Researcher: A tyrosine near the very end of the chain marks this site on ribosome maturation factor RimM, where a short helix lies beside strands bearing hydrophobic side chains. The binder is an 81-residue minibinder with three helices.

The target sequence is MEQDSLIKIGHLNKTFGLKGHIRAFIEPGILSRLKKLEVIFLNKQNNLLPFFTDEADLDPSGHCMLHFEEVKDKTTADGLVRKEIFIDEKYLKKLKPYQRLADFIGFKLSDEKYGELGILENIIELPQHELGQFIYNKKEILFPWIKEIVLRIDKRKKEIRVLLPEGLMDVYL

The starting design is MTNKELAAAALGIIYEILGDDFSDKELKEIVKKILKKLAKGEERVNEDEFEEYIEDILEEVFALKRERRRERGRDRDRDRR

This is the structural model for those sequences.
């Protein structure tokens, strides 16, 4: 079987509406490399079957809304919930060397409002996001690693500038 | 999984999906509403509960996005005089 070129890119989540739309998560690092999202493969009973995408609302966060030509109602879509999504590598730009988020552990964190926050202690992987973790006033603070919050990384100075949403600190106190 | 992890994930969803459609003031209010709902949860949640909370948040967030886009559609029609 010529399945060696298929790679996992994410998974399907809950159905949406009555016409077969499905929410999905595609890893943001993979999403940024997509040339096209014309066909994906889903694992059904240990067989990777093609599904042709006719609608795709792709957000850079990885949270997407998909619709497939083969899926026309909620009942059919419900059968696909939680299935892993695979794509042929040919639809991806070649992988470039990338900096792992763990390589930023130890960098100094700063925020315009709060000033120096301490250091990045850990990276936590969740299905939806990577989270950064730091300690502030003896409390564990978690923030999503997204472009709206992680504004700039200075690798030379080992510094990260963030923009923490108001009230974030209050959630963890 | 912890409620802190859930809260951080919720913030990520709100800002990533709604950030281009809502002002900073509006985003703050949306964050407050959603986090207030989460604060009533237990300190820890199992994987199925975590996923369910995330899906509920996604439903609310995409509904807000669609409503904002519908409002923009009506405003454009009025501005085309």
């Amino acid at each position: 079987m010529e399945q060696d070129s298929l790679i996992k890119i994410g998974h399907l989540n809950k159905t949406f509406g009555l016409k077969g739309h499905i929410r999905a998560f595609i890893e943001p690092g993979i999403l940024s490399r997509l040339k096209k999202l014309e066909v994906i493969f889903l694992n059904k009973q240990n067989n990777l079957l093609p599904f042709f995408t006719d609608e795709a609302d792709l957000d850079p966060s990885g949270h997407c809304m998909l619709h497939f030509e083969e899926v026309k109602d909620k009942t059919t879509a419900d059968g696909l919930v939680r299935k892993e999504i695979f794509i042929d590598e040919k639809y991806l730009k070649k992988l470039k060397p990338y900096q792992r988020l763990a390589d930023f552990i130890g960098f100094k964190l700063s925020d315009e409002k709060y000033g120096e926050l301490g250091i990045l202690e850990n990276i936590i992987e969740l299905p939806q996001h990577e989270l950064g973790q730091f300690i502030y006033n003896k409390k564990e603070i978690l923030f999503p690693w997204i472009k709206e919050i992680v504004l700039r990384i200075d690798k030379r100075k080992k510094e990260i500038r963030v923009l923490l949403p108001e009230g974030l600190m209050d959630v963890y106190l | 999984m912890t409620n802190k992890e859930l809260a951080a994930a919720a913030l990520g969803i709100i800002y990533e999906i709604l950030g281009d459609d809502f002002s900073d003031k509006e985003l703050k209010e949306i964050v407050k509403k959603i986090l207030k709902k989460l604060a009533k949860g237990e300190e820890r949640v199992n994987e199925d509960e975590f996923e369910e909370y995330i899906e509920d948040i996604l439903e609310e967030v995409f509904a807000l996005k669609r409503e904002r886009r519908r409002e923009r559609g009506r405003d454009r029609d009025r501005d085309r005089r």

Modeller: That tyrosine is the target's Y172. Every structure and outcome here is computed, and none has been tested experimentally.

Researcher: What does K4E do in the binder's first helix?

Modeller: Predicted binding is greatly reduced. K4 hydrogen bonds to the backbone of target E140, rests against Y172, and bonds to that tyrosine through its own backbone. With glutamate, the binder cannot be placed reliably. A shorter, negative side chain probably cannot replace lysine as a hydrogen bond donor beside an acidic residue.

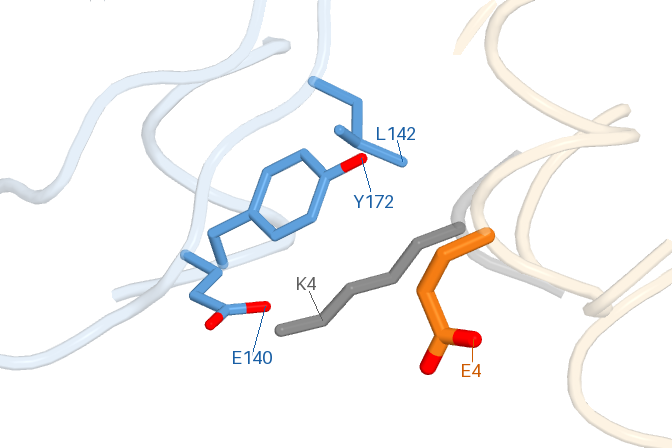
K4E near target E140, L142 and Y172, with the old side chain gray, the new one orange and target residues blue. Throughout, dashed lines are the polar contacts of just the one model drawn; the text goes by what most predictions agree on, which may be fewer bonds.

Researcher: And R69M, in the third helix?

Modeller: Predicted binding is essentially unchanged. Neither residue makes lasting contact with the target. Elsewhere, binder K28 loses its salt bridge to target E166 at no apparent cost. Only mutants that come out ahead are kept, so the starting design stays.

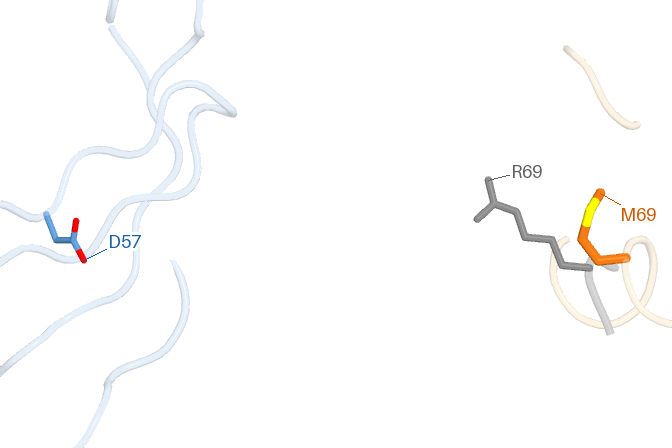
R69M shown with target D57.

Researcher: What about E59R on the same helix?

Modeller: It is computed to be unfavorable. E59 lies just within reach of target K14 and R23, and the mutant has no dependable placement. Arginine may be repelled by those positive neighbours.

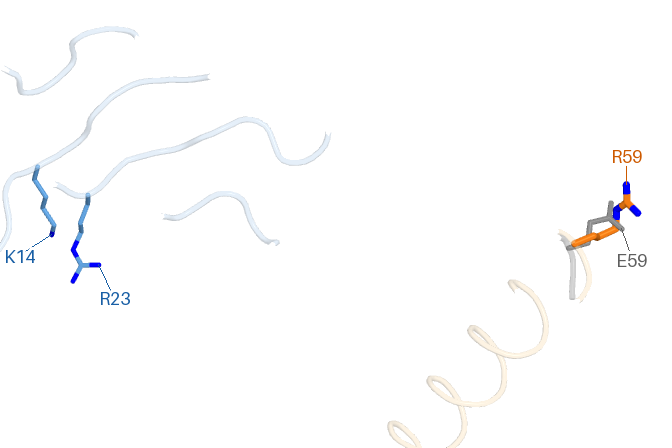
E59R beside target K14 and R23.

Researcher: How does a larger ring fare, with F62W?

Modeller: It comes out about level. F62 only grazes target H63, whereas tryptophan lies against R23, D57, C64 and M65. Binder K65 and R69 also gain salt bridges to target D57. The contacts do not explain why this wider footprint brings no gain.

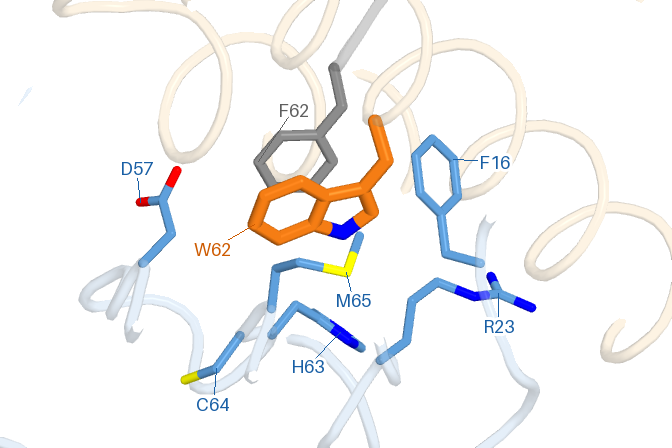
F62W among target R23, D57, H63, C64 and M65.

Researcher: And F50L, earlier in that helix?

Modeller: The mutation is predicted to be harmless, with no benefit either. Light contact with target L126 and Q128 disappears, and the binder shifts. Binder L11 gains contact with target P144 while binder E16 loses its hydrogen bond to target H129, so gains and losses may cancel.

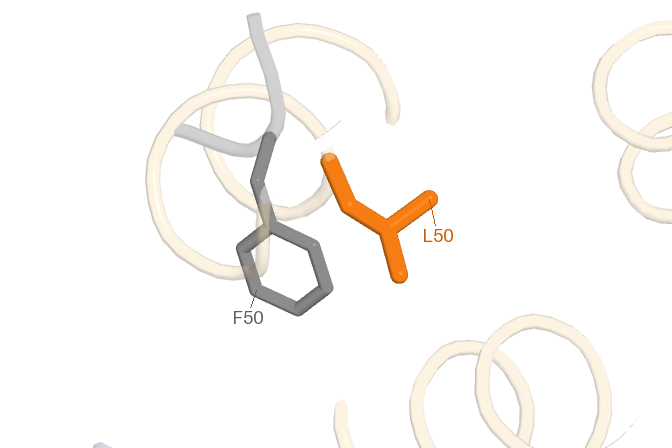
F50L, with the old binder laid onto the new pose and no target residue close enough to draw.

Researcher: What happens with K4I+E16H, both in the first helix?

Modeller: This mutant is expected to be a much weaker binder. Its position on the target becomes uncertain. Isoleucine cannot make lysine's side-chain hydrogen bond to target E140, and histidine may not reproduce the bond from binder E16 to target H129. Either mutation could be responsible.

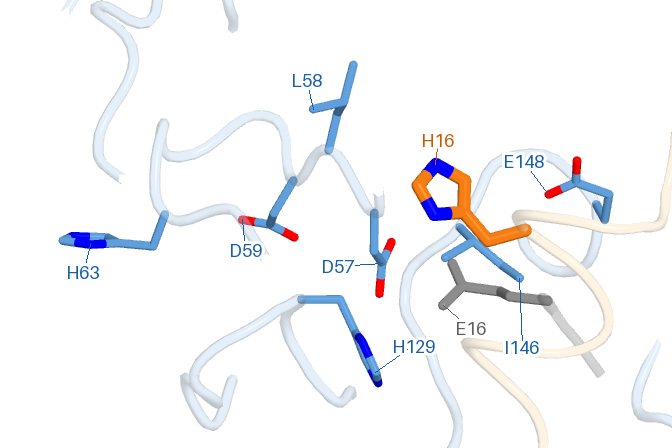
E16H with nearby target residues including H63, H129, I146 and E148.

Researcher: How about K28E+L58E, in the second and third helices?

Modeller: The pair comes out ahead in the prediction and becomes the best design so far. The binder shifts, and position 28 trades a salt bridge with target E166 for hydrogen bonds to the backbone of E166 and G167. Those residues begin a helix, where exposed backbone NH groups generally suit a carboxylate. Position 58 trades contact with target H63 for a salt bridge to R23. Both changes are plausible contributors, but neither is isolated.

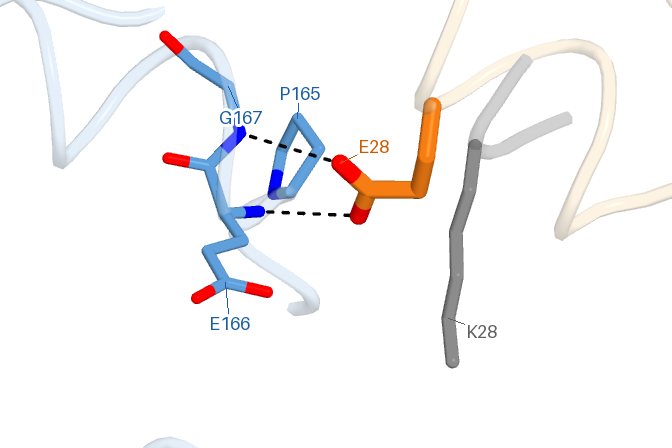
K28E beside target P165, E166 and G167.

Researcher: On that background, what does E5M do in the first helix?

Modeller: Predicted binding is improved, and M5 is carried forward. Glutamate lies against target L131 and L142, a greasy setting for a charge. Methionine keeps those contacts and reaches I124 too. Its flexible, nonpolar chain probably matches these strand residues better.

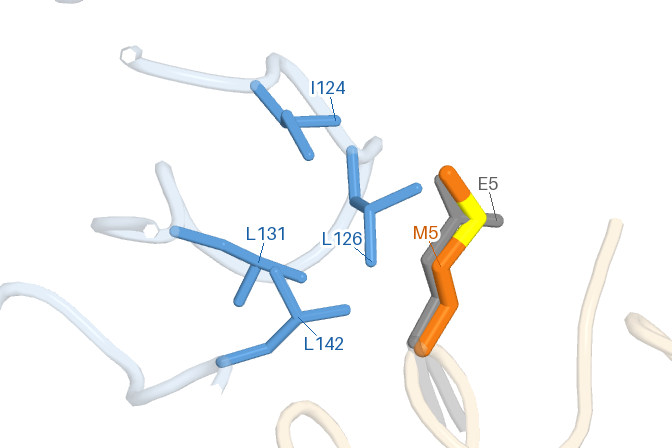
E5M against target I124, L126, L131 and L142.

Researcher: And M1I+L35M, at the binder's tip and in its second helix?

Modeller: Together they are predicted to be harmful. Position 1 loses a faint contact with target L126. L35 touches both L168 and V171 on the target helix, while methionine retains only V171. Branched leucine may fit there better, although M1I could share the blame.

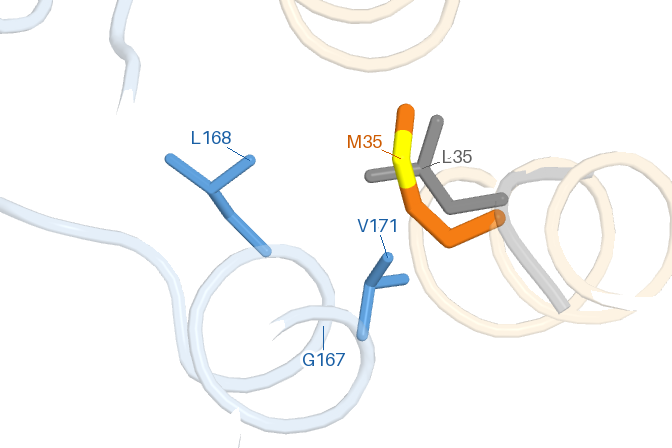
L35M near target G167, L168 and V171, with the old binder laid onto the new pose.

Researcher: What comes of I13V+N46S?

Modeller: Predicted binding stays about the same, so neither is kept. In the first helix, valine skims target Q128 and H129 much as isoleucine does. Position 46 sits in a binder loop and has no persistent target contact with either side chain.

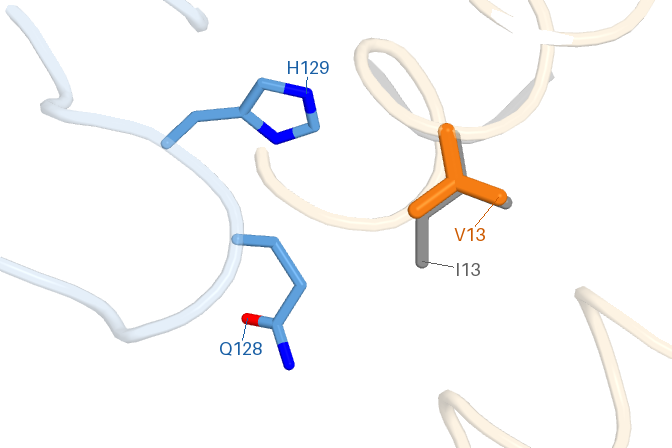
I13V beside target Q128 and H129.

Researcher: What if A8G removes a methyl group from the first helix?

Modeller: It is computed to be neutral, and alanine stays. A8 nestles against target L131, L142 and F143, while glycine only brushes L131, L142 and P144. The methyl group seems dispensable despite lying on this hydrophobic patch.

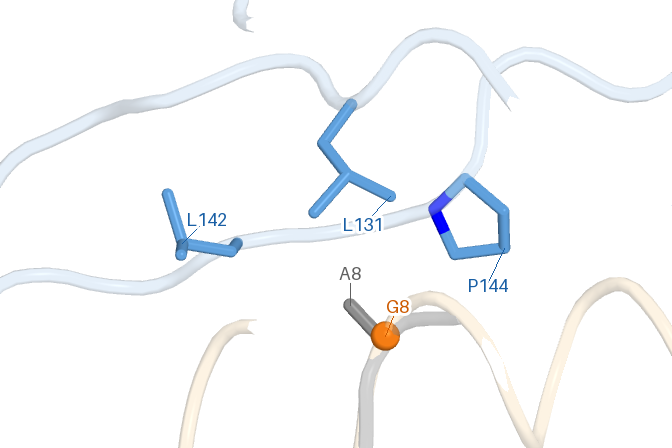
A8G near target L131, L142 and P144, with the old binder superimposed on the new pose.

Researcher: And next door, A7L?

Modeller: That mutant is expected to be a stronger binder and becomes the best design so far. Alanine lightly touches target Y172, and leucine extends that light contact to V171. Binder K4 also settles against target E140 and L142, though binder L35 loses target V171. Extra nonpolar surface beside the target helix may help, but the direct contacts are too faint to establish that.

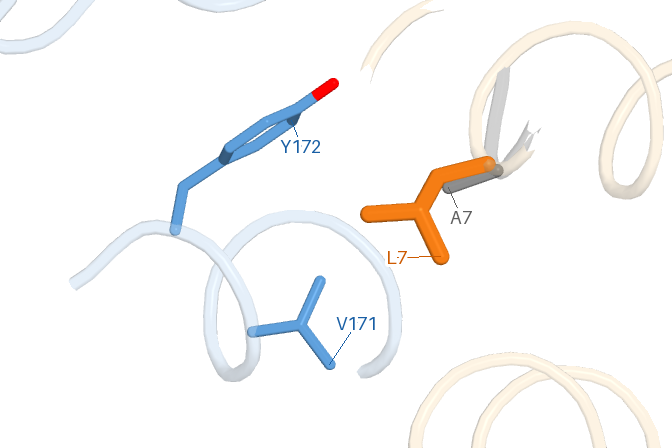
A7L next to target V171 and Y172.

Researcher: What does the same substitution do in the second helix, as A39L?

Modeller: It falls far behind in the prediction. Both side chains meet target V171, but with leucine, binder K4, M5 and V31 lose packing against target E140, I124 and G167, respectively. The added bulk may act as a wedge that loosens the rest of the interface.

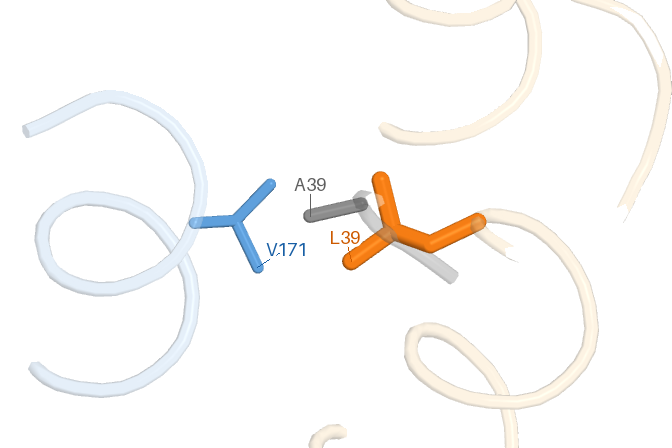
A39L beside target V171.

Researcher: Back in the first helix, how does A8F+I13S fare?

Modeller: It is computed to be strongly unfavorable. No trustworthy bound arrangement emerges. Alanine already meets target L131, L142 and F143, and glycine is tolerated, so a phenyl ring may simply lack room. However, serine also removes nonpolar surface at binder position 13, and the effects cannot be separated.

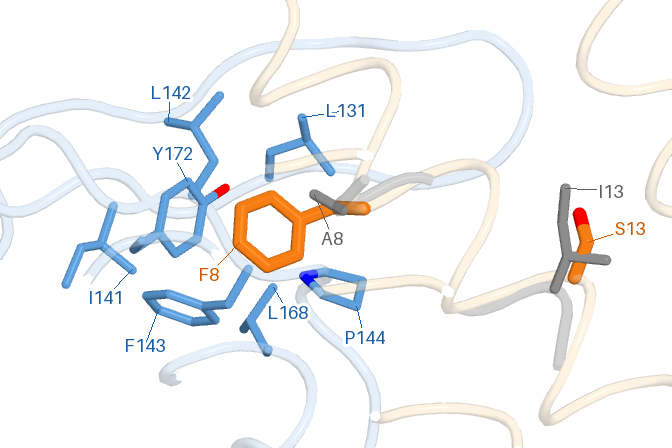
A8F+I13S laid onto the earlier design's pose, with target residues including L131, L142, F143 and Y172.

Researcher: And I13K alone?

Modeller: Predicted binding is sharply reduced. Lysine presses against target H129, which isoleucine only skims. Meanwhile binder V31 loses target G167, and binder K32 loses its salt bridge to target E166. Since valine is tolerated here, a long, charged side chain may disturb how the binder sits.

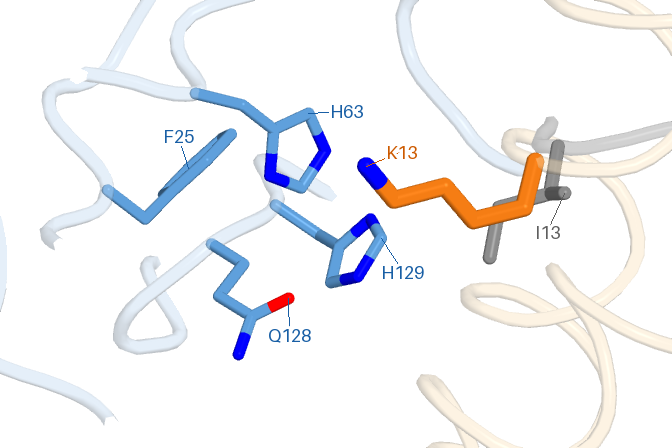
I13K near target F25, H63, Q128 and H129, with the old binder laid onto the new pose.

Researcher: What about L11A, also in the first helix?

Modeller: It is predicted to be helpful and joins the best design so far. Leucine contacts target P144, I149, P165 and L168, whereas alanine just reaches P144 and L168. In exchange, binder L7 rests on target Y172, the backbone of binder A8 hydrogen bonds to that tyrosine, and binder L35 regains target V171. Trimming one side chain apparently lets others sit closer.

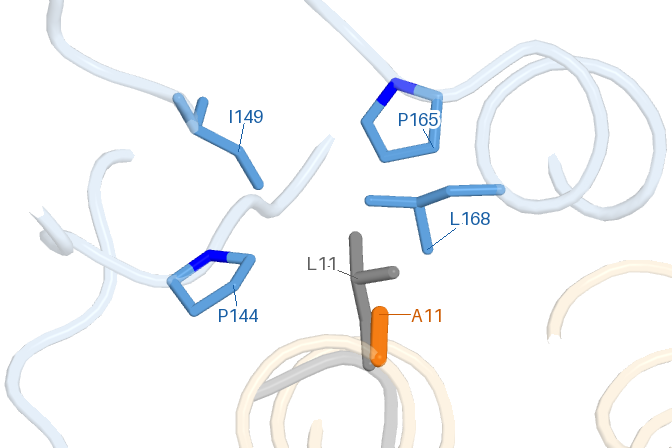
L11A among target P144, I149, P165 and L168.

Researcher: How does K4M+E16N compare?

Modeller: It comes out far behind in the prediction. Methionine still contacts target Y172 but lacks lysine's hydrogen bond and salt bridge to E140. Asparagine gives up the hydrogen bond to target H129 and only grazes I146 and E148. The binder shifts, and its L7 and A8 lose their hold on the tyrosine. These polar links probably set the binder's position, though the pair does not reveal which matters more.

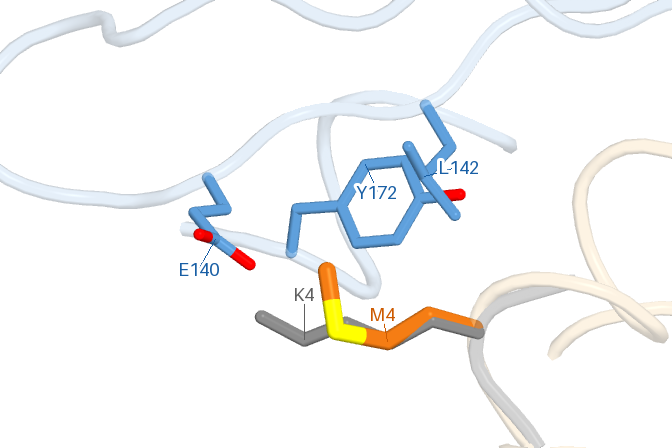
K4M near target E140, L142 and Y172, with the old binder superimposed on the new pose.

Researcher: And G12Y, in the same helix?

Modeller: This mutant is expected to be a weaker binder. Glycine makes only glancing contact with target H129, P144 and I146. Tyrosine lies against them and hydrogen bonds to target H11 and E130. Yet binder M5 loses target L126 and L131, and binder E16 loses its bond to target H129. The ring seems to displace more useful contacts than it creates.

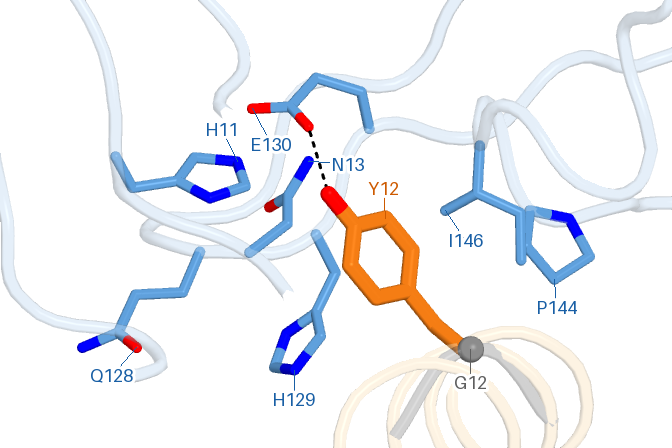
G12Y near target H11, H129, E130, P144 and I146, with the old binder laid onto the new pose.

Researcher: Which design is best overall?

Modeller: The one carrying E5M+A7L+L11A+K28E+L58E. It is expected to be a much stronger binder than the starting design, and its interface is predicted with confidence.

Its sequence is MTNKMLLAAAAGIIYEILGDDFSDKELEEIVKKILKKLAKGEERVNEDEFEEYIEDIEEEVFALKRERRRERGRDRDRDRR

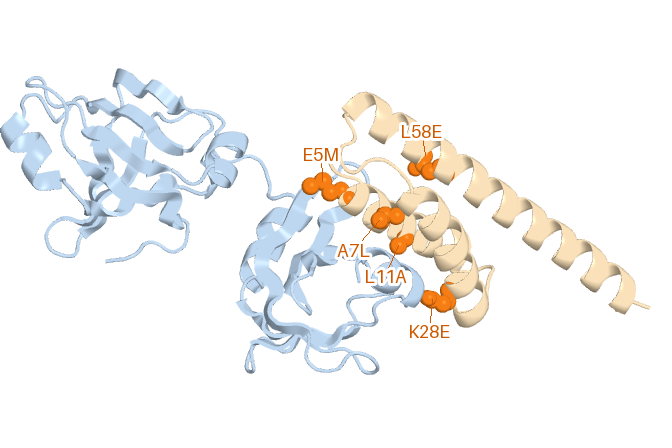
The whole final complex, with the target pale blue, the binder pale orange and side chains that differ from the start as orange spheres.

Researcher: So what does this target want from a binder?

Modeller: The predictions favor a first helix seated closely against the target's hydrophobic strands and Y172. That means methionine at binder position 5 for target I124, L126, L131 and L142, leucine at 7 beside target V171 and Y172, and small residues at 8, 11 and 12. Binder Y15 covers target I146 and P165. Binder K4 and E16 supply polar links to target E140 and H129, with firmer evidence for K4, since E16 is never changed alone.

On the second helix, they favor binder V31, L35 and a small A39 along the target's terminal helix, with K32 pairing with target E166. Glutamates at binder positions 28 and 58 are favored as a pair, facing the backbone at the start of that target helix and target R23, respectively.

The predictions argue against replacing binder K4, putting positive charge at 13 or 59, and adding bulk at 12, 39 and probably 8. A larger side chain that gains contacts of its own can still lower predicted binding when it unseats its neighbours.